# Fitting a minibinder to PTS sugar transporter subunit IIB

How can a small helical protein grip a surface that mixes greasy side chains, exposed backbone and positive charge? This site on the bacterial PTS sugar transporter subunit IIB calls for nonpolar packing that leaves polar groups with suitable partners.

Target sequence: MKILLICAVGMSTSLIVKKMQEIAPEGIQIKADASSNLNEIIDGYDVVLIGPQIRFRETQIREIAKDKNIAVGLIEPIWYGRLMVKEILEYALDLGKERG

Starting binder, 63 residues: SDEDVRQNLINYGKDVLAMAERAGLPRYADIIRRVIRLLERKEISLDDAVRIIAGTLEGVQRQ

Structure prediction before any mutation:
């Protein structure tokens, strides 16, 4: 399962991805991107997580993902701020199960 | 660690600050500047800081 975290433009969330990868089951790949090229960057992922700072792009992301069998979820702001990576990872894994 | 969370909240706050400034919302920008300063000084709980940052983000996004 491949998970993409789309976060704020101009800010790295490598810490969240690093901590998620540290606890992730074998075979789970997690990457972050802050690109504006959504059609290109979401290809090949099973789950896309939306950072709370870019919630305004949620509709656009869901529309692009619609025909690609990609599950989309919005990260709870408190999860993001408190580095609640277990909760974020479990949410992503549940989304990935629901699409199949 | 608490220091990882503190640094993450400072970065999160800086993102919201930039959004508030771009939107021309000085009142929201002032709120975030204060929270960032309090985080740097270790004068605010991490829970209070995240609630203020998240709440301000919601306010900025509704504008």
């Amino acid at each position: 399962m491949k998970i993409l975290l789309i976060c704020a433009v101009g800010m790295s969330t490598s810490l969240i991805v690093k901590k998620m990868q540290e606890i992730a089951p074998e075979g789970i790949q997690i990457k972050a991107d802050a690109s504006s090229n959504l059609n290109e960057i979401i290809d090949g992922y099973d789950v896309v997580l939306i950072g709370p700072q870019i919630r305004f792009r949620e509709t656009q992301i869901r529309e692009i993902a619609k025909d690609k069998n990609i599950a989309v979820g919005l990260i709870e702001p408190i999860w993001y701020g408190r580095l609640m990576v277990k909760e974020i990872l479990e949410y992503a894994l549940d989304l990935g199960k629901e699409r199949g | 660690s608490d220091e990882d969370v503190r640094q993450n909240l400072i970065n999160y706050g800086k993102d919201v600050l930039a959004m508030a400034e771009r939107a021309g919302l000085p009142r929201y920008a002032d709120i975030i500047r204060r929270v960032i300063r309090l985080l740097e000084r270790k004068e605010i709980s991490l829970d209070d800081a995240v609630r203020i940052i998240a709440g301000t983000l919601e306010g900025v996004q509704r504008q």

The binder meets the target through helix 1 (positions 4 to 19) and helix 3 (positions 47 to 61). All structures and binding outcomes here are computed, not measured. Each candidate is built on the incumbent, the best design so far, and compared with it. Changes always refer to the binder.

## N to K at position 8, Y to F at 12, L to G at 57

What follows from adding a charge, removing a hydroxyl and dropping a side chain?

Predicted affinity falls sharply, and no reliable pose emerges. In the incumbent, N8 hydrogen-bonds to the backbone of target Y80 and G81, while Y12 and L57 both cover target P52 and Q53. Lysine cannot mimic an amide and glycine offers little packing, but the effects cannot be separated.

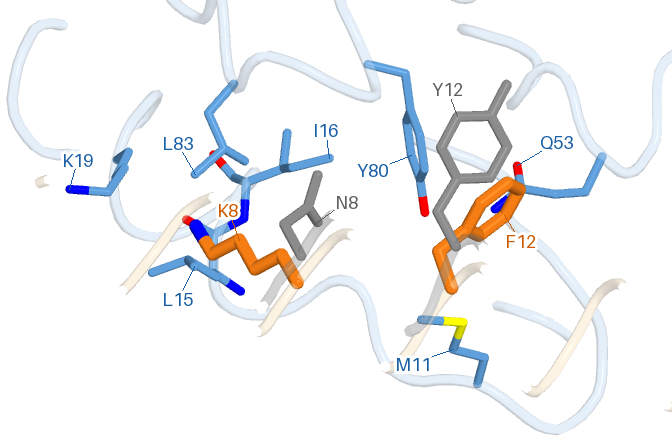
Y to F at 12 and N to K at 8 are laid onto the earlier pose near target M11, Q53, Y80 and L83, with old side chains gray, new ones orange and target residues blue. Throughout, dashed lines are the polar contacts of just the one model drawn; some don't hold up in repeat predictions, and the text doesn't count them.

## N to K at position 11, V to F at 50

How do two larger side chains fare?

The pair is computed to be unfavorable. Position 11 trades target M11 for S12. F50 keeps target I78 and G81 and reaches P77, but loses R82, so the ring shifts the packing more than it extends it. The starting design stays.

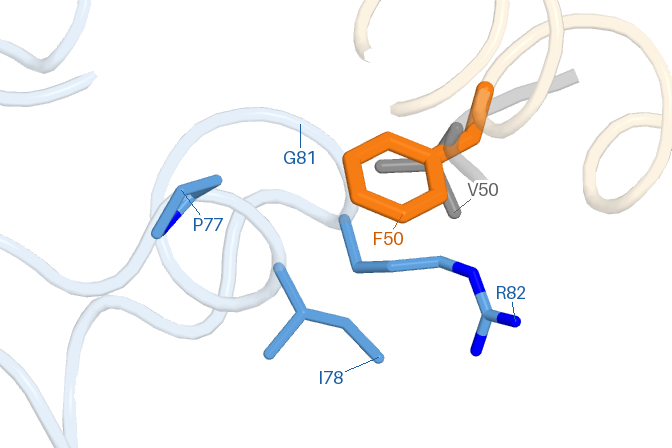
V to F at 50 is shown with target P77, I78, G81 and R82.

## D to N at position 15, A to G at 23, V to A at 50

What happens with one charge fewer and two smaller residues?

Predicted affinity rises, making this candidate the incumbent. N15 gives up contact with target M11 and a hydrogen bond to Q53, A50 touches only target R82, and position 23 remains without a steady contact.

The gains lie elsewhere: N8 bonds to target S12, Y12 bonds to the backbone of target P77, and A54 packs against that proline, although Q61 loses its bond to target Q53. Alanine may let helix 3 settle closer, but no change is tested alone.

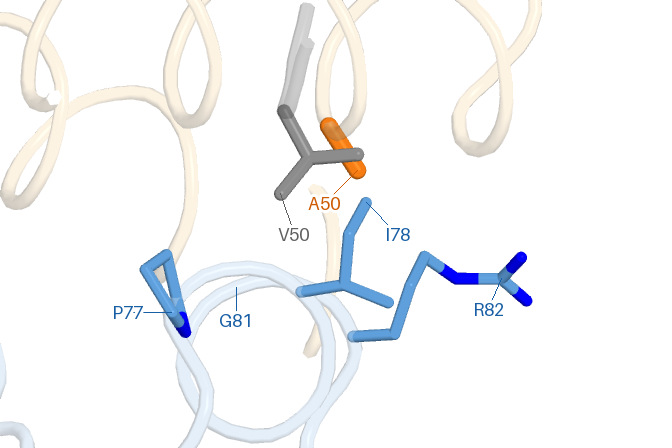
V to A at 50 is shown with target P77, I78, G81 and R82.

## D to F at position 4, V to Q at 5, L to W at 57

What do two aromatics and an amide do?

They are predicted to destabilize the complex severely, leaving its arrangement uncertain. F4 cannot make D4's salt bridge to target K19. Glutamine puts a polar group where V5 meets target R82 and L83, and tryptophan may crowd target P52.

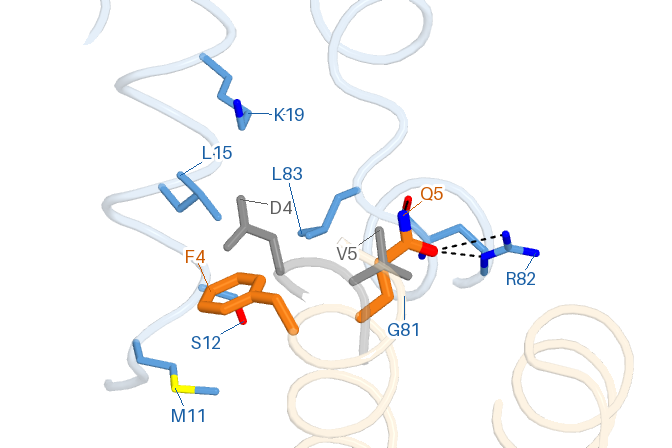
V to Q at 5 and D to F at 4 appear near target L15, K19, R82 and L83.

## V to I at position 5, Q to R at 61

How does an extra carbon combine with a positive charge?

This candidate is expected to be a much weaker binder. I5 preserves valine's contacts with target R82 and L83. R61, however, loses glutamine's hydrogen bond to the backbone of target P52 and lies against target R55. Repulsion between the arginines is a plausible cause.

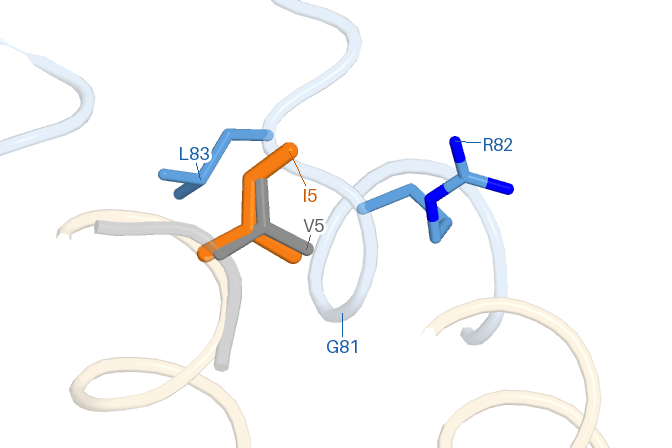
V to I at 5 is shown beside target G81, R82 and L83.

## V to A at position 5, Q to F at 61

What if one end of the interface shrinks and the other grows?

Predicted affinity falls steeply, with no trustworthy pose. Alanine has less surface than valine to offer target R82 and L83, and a phenyl ring cannot replace glutamine's hydrogen bond to target P52.

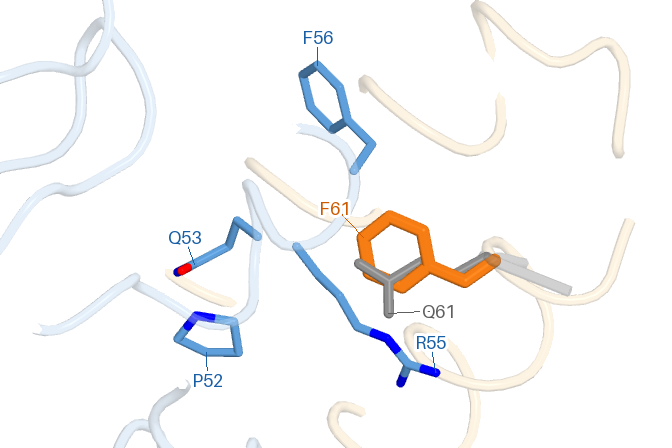
Q to F at 61 appears near target P52, Q53, R55 and F56.

## V to T at position 5, N to D at 15, L to P at 46

How do a hydroxyl, an acid and a proline affect the fit?

The combination is computed to be strongly unfavorable. D15 regains its hydrogen bond to target Q53, and N11 and M19 pick up contacts. But T5 loses target L83, N8 loses its bond to target S12, and P46 only grazes target R82, which leucine packed against. Proline may also disturb helix 3.

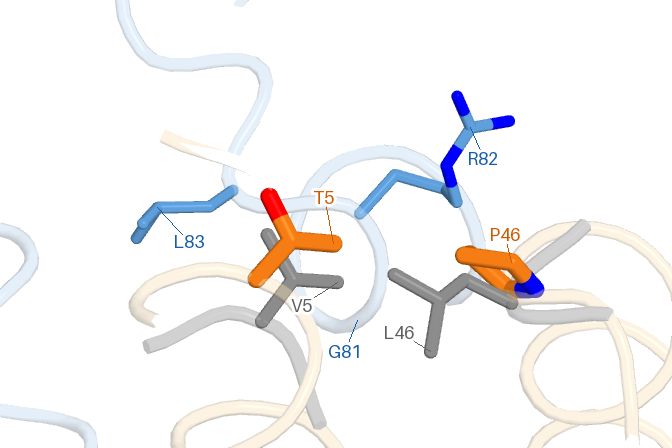
V to T at 5 and L to P at 46 are shown with target G81, R82 and L83.

## N to D at position 15, A to F at 50

What results from pairing an acid with a ring?

Predicted affinity falls. D15 bonds to target S12 and Q53, and F50 spreads over target P77, I78, G81 and R82. Yet the N8 bond to target S12 disappears, along with the Y12 bond and A54 packing at target P77. The ring may prop the helices away, enriching local contacts at its neighbors' expense.

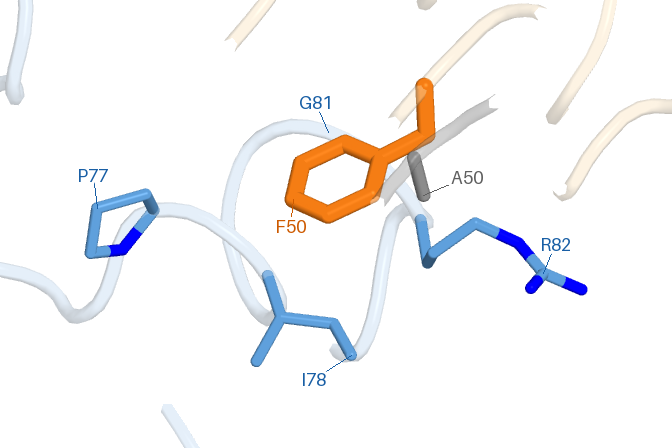
A to F at 50 is shown with target P77, I78, G81 and R82.

## L to I at position 9, L to Y at 46, Q to Y at 61

What do an isomer and two tyrosines bring?

They are predicted to destabilize the complex greatly. Y61 bonds to the backbone of target P52, Q53 and R55, E58 gains a salt bridge to target R55, and Y46 retains target R82. Meanwhile I9 nearly leaves target G81, V5 loses target R82 and L57 loses target Q53. The lost packing may outweigh the new bonds.

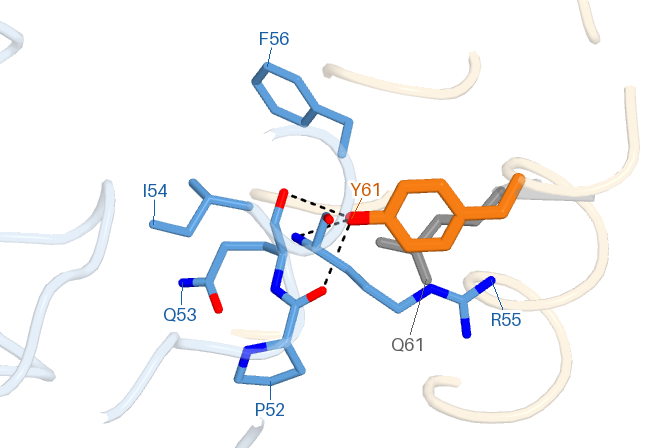
Q to Y at 61 appears with target P52, Q53, R55 and F56.

## V to N at position 5, L to I at 46, Q to L at 61

What if an amide and a greasy residue swap ends?

A far weaker binder is expected, and its placement is unresolved. Asparagine seems a poor match for target L83, while leucine cannot donate Q61's hydrogen bond. The role of I46, formerly a leucine against target R82, is unclear.

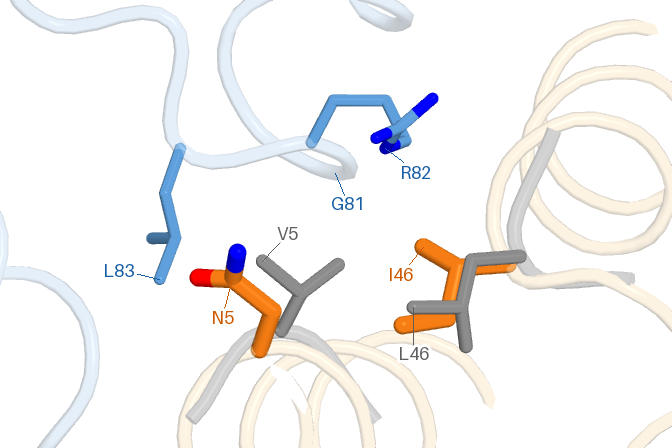
V to N at 5 and L to I at 46 are overlaid on the earlier pose near target G81, R82 and L83.

## D to P at position 47, A to V at 54

How does helix 3 respond to proline and valine?

Predicted affinity falls a long way, and no dependable pose is found. Proline removes the acid that pairs with target R82. Valine adds branching where alanine already meets target P77 and I78, possibly crowding them.

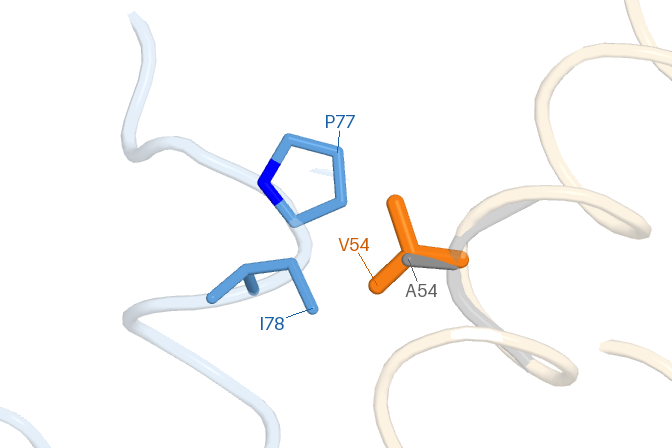
A to V at 54 is overlaid on the earlier pose beside target P77 and I78.

## D to E at position 4, A to L at 54

What comes of lengthening two side chains?

The result is computed to be highly unfavorable, without a settled pose. Glutamate keeps the charge that pairs with target K19, so suspicion falls more on leucine. Both failures with larger residues at 54 suggest little room against target P77 and I78.

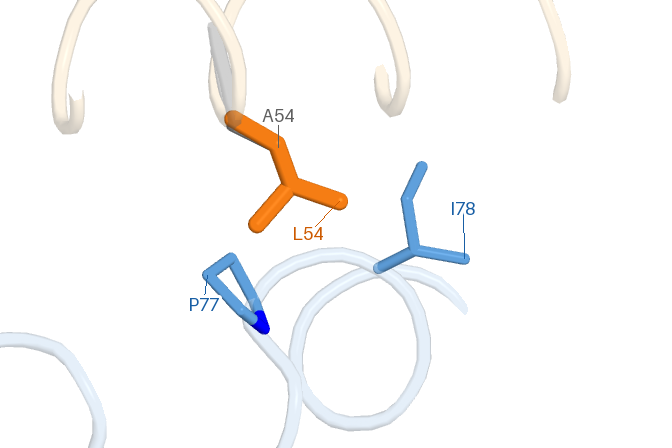
A to L at 54 is overlaid on the earlier pose beside target P77 and I78.

## V to A at position 5, L to I at 9, L to E at 57

What is the effect of altering three aliphatic residues?

Predicted affinity falls drastically, and the model cannot place the binder reliably. Glutamate puts a charge where leucine covers target P52 and Q53. A5 and I9 may also loosen packing along target G81 to L83.

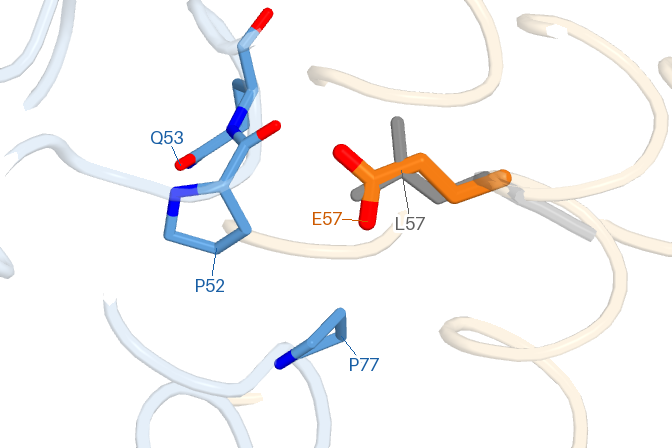
L to E at 57 is overlaid on the earlier pose near target P52, Q53 and P77.

## Y to F at position 12, M to Q at 19

What if helix 1 loses a hydroxyl and gains an amide?

The pair is predicted to stabilize the complex greatly, and this candidate becomes the incumbent. F12 replaces tyrosine's hydrogen bond to target P77 with packing, while keeping target P52, Q53, Y80 and G81. Where methionine only brushed target Q53, Q19 bonds to its backbone, and N15 now packs against it too.

Either change may drive the gain. F12 also appeared in the first candidate, which suggests that its companions there, or the earlier background, caused that loss.

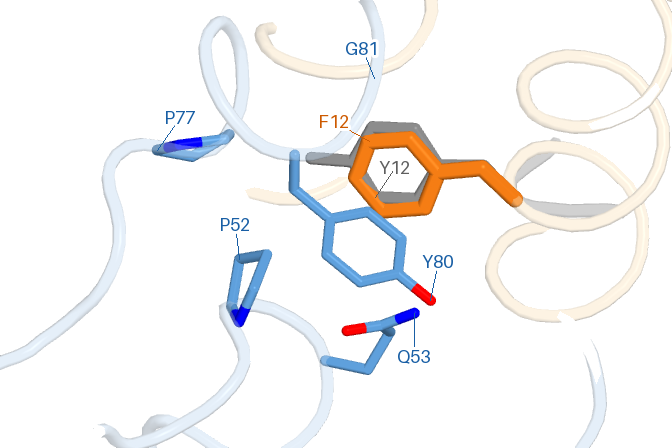
Y to F at 12 is shown among target P52, Q53, P77, Y80 and G81.

## V to L at position 5, F to E at 12, Q to I at 61

How do an acid and two aliphatic replacements perform?

This candidate is expected to be a much weaker binder and has no credible pose. Glutamate replaces the central ring with a charge that is probably costly to bury. Isoleucine cannot make Q61's bond to target P52, and leucine's effect beside target L83 is unknown.

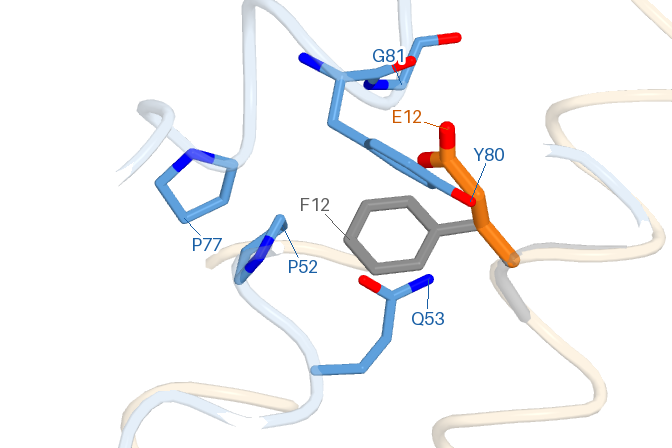
F to E at 12 is overlaid on the earlier pose among target P52, Q53, P77, Y80 and G81.

## F to L at position 12, N to D at 15, R to N at 51

What happens with leucine in place of the ring and two charge changes?

Predicted affinity falls. L12 retains target Q53 and Y80 but loses P52, P77 and G81, suggesting that leucine covers too little. D15 only skims target A8 and Q53, where asparagine packed against the latter. Position 51 barely reaches target I78 either way.

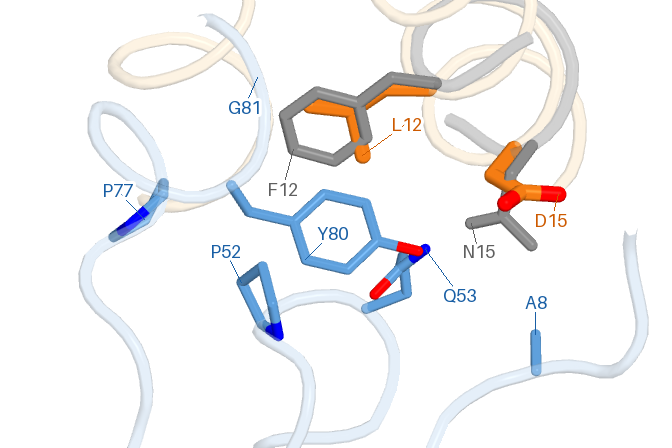
F to L at 12 and N to D at 15 appear near target A8, P52, Q53, P77 and Y80.

## What this target wants

The best design carries F12, N15, Q19, G23 and A50. Its interface is modelled with confidence, and its predicted affinity is far above the starting design's.

Final sequence: SDEDVRQNLINFGKNVLAQAERGGLPRYADIIRRVIRLLERKEISLDDAARIIAGTLEGVQRQ

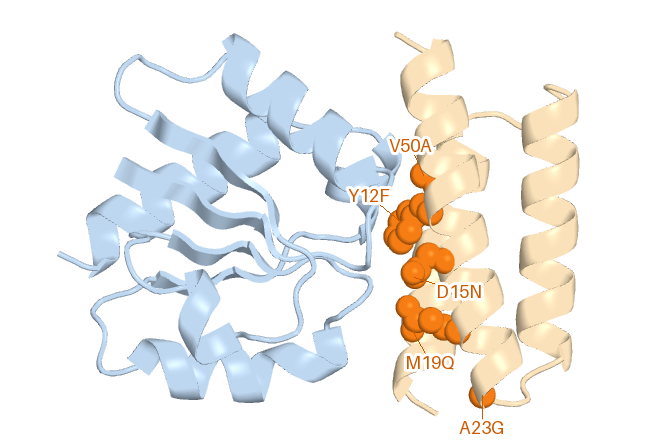
The whole final complex shows the target in pale blue and the binder in pale orange, with side chains that differ from the start as orange spheres.

The predictions favor an aromatic ring at binder position 12, spanning target P52, Q53, P77, Y80 and G81. Around it, V5, L9 and L57 supply nonpolar packing, while small alanines at 50 and 54 sit against target R82 and the P77–I78 pair. Amides at 8, 19 and 61 bond to exposed target backbone, and neutral N15 rests against target Q53. Acids at 4 and 47 pair with target K19 and R82.

Because changes come in groups, these preferences are inferences. They argue against bulk at 50 and 54, charge at 12 or 57, polar residues at 5, proline at 46 or 47, and positive charge near target R55. Extra local contacts appear to help little when neighboring ones are lost.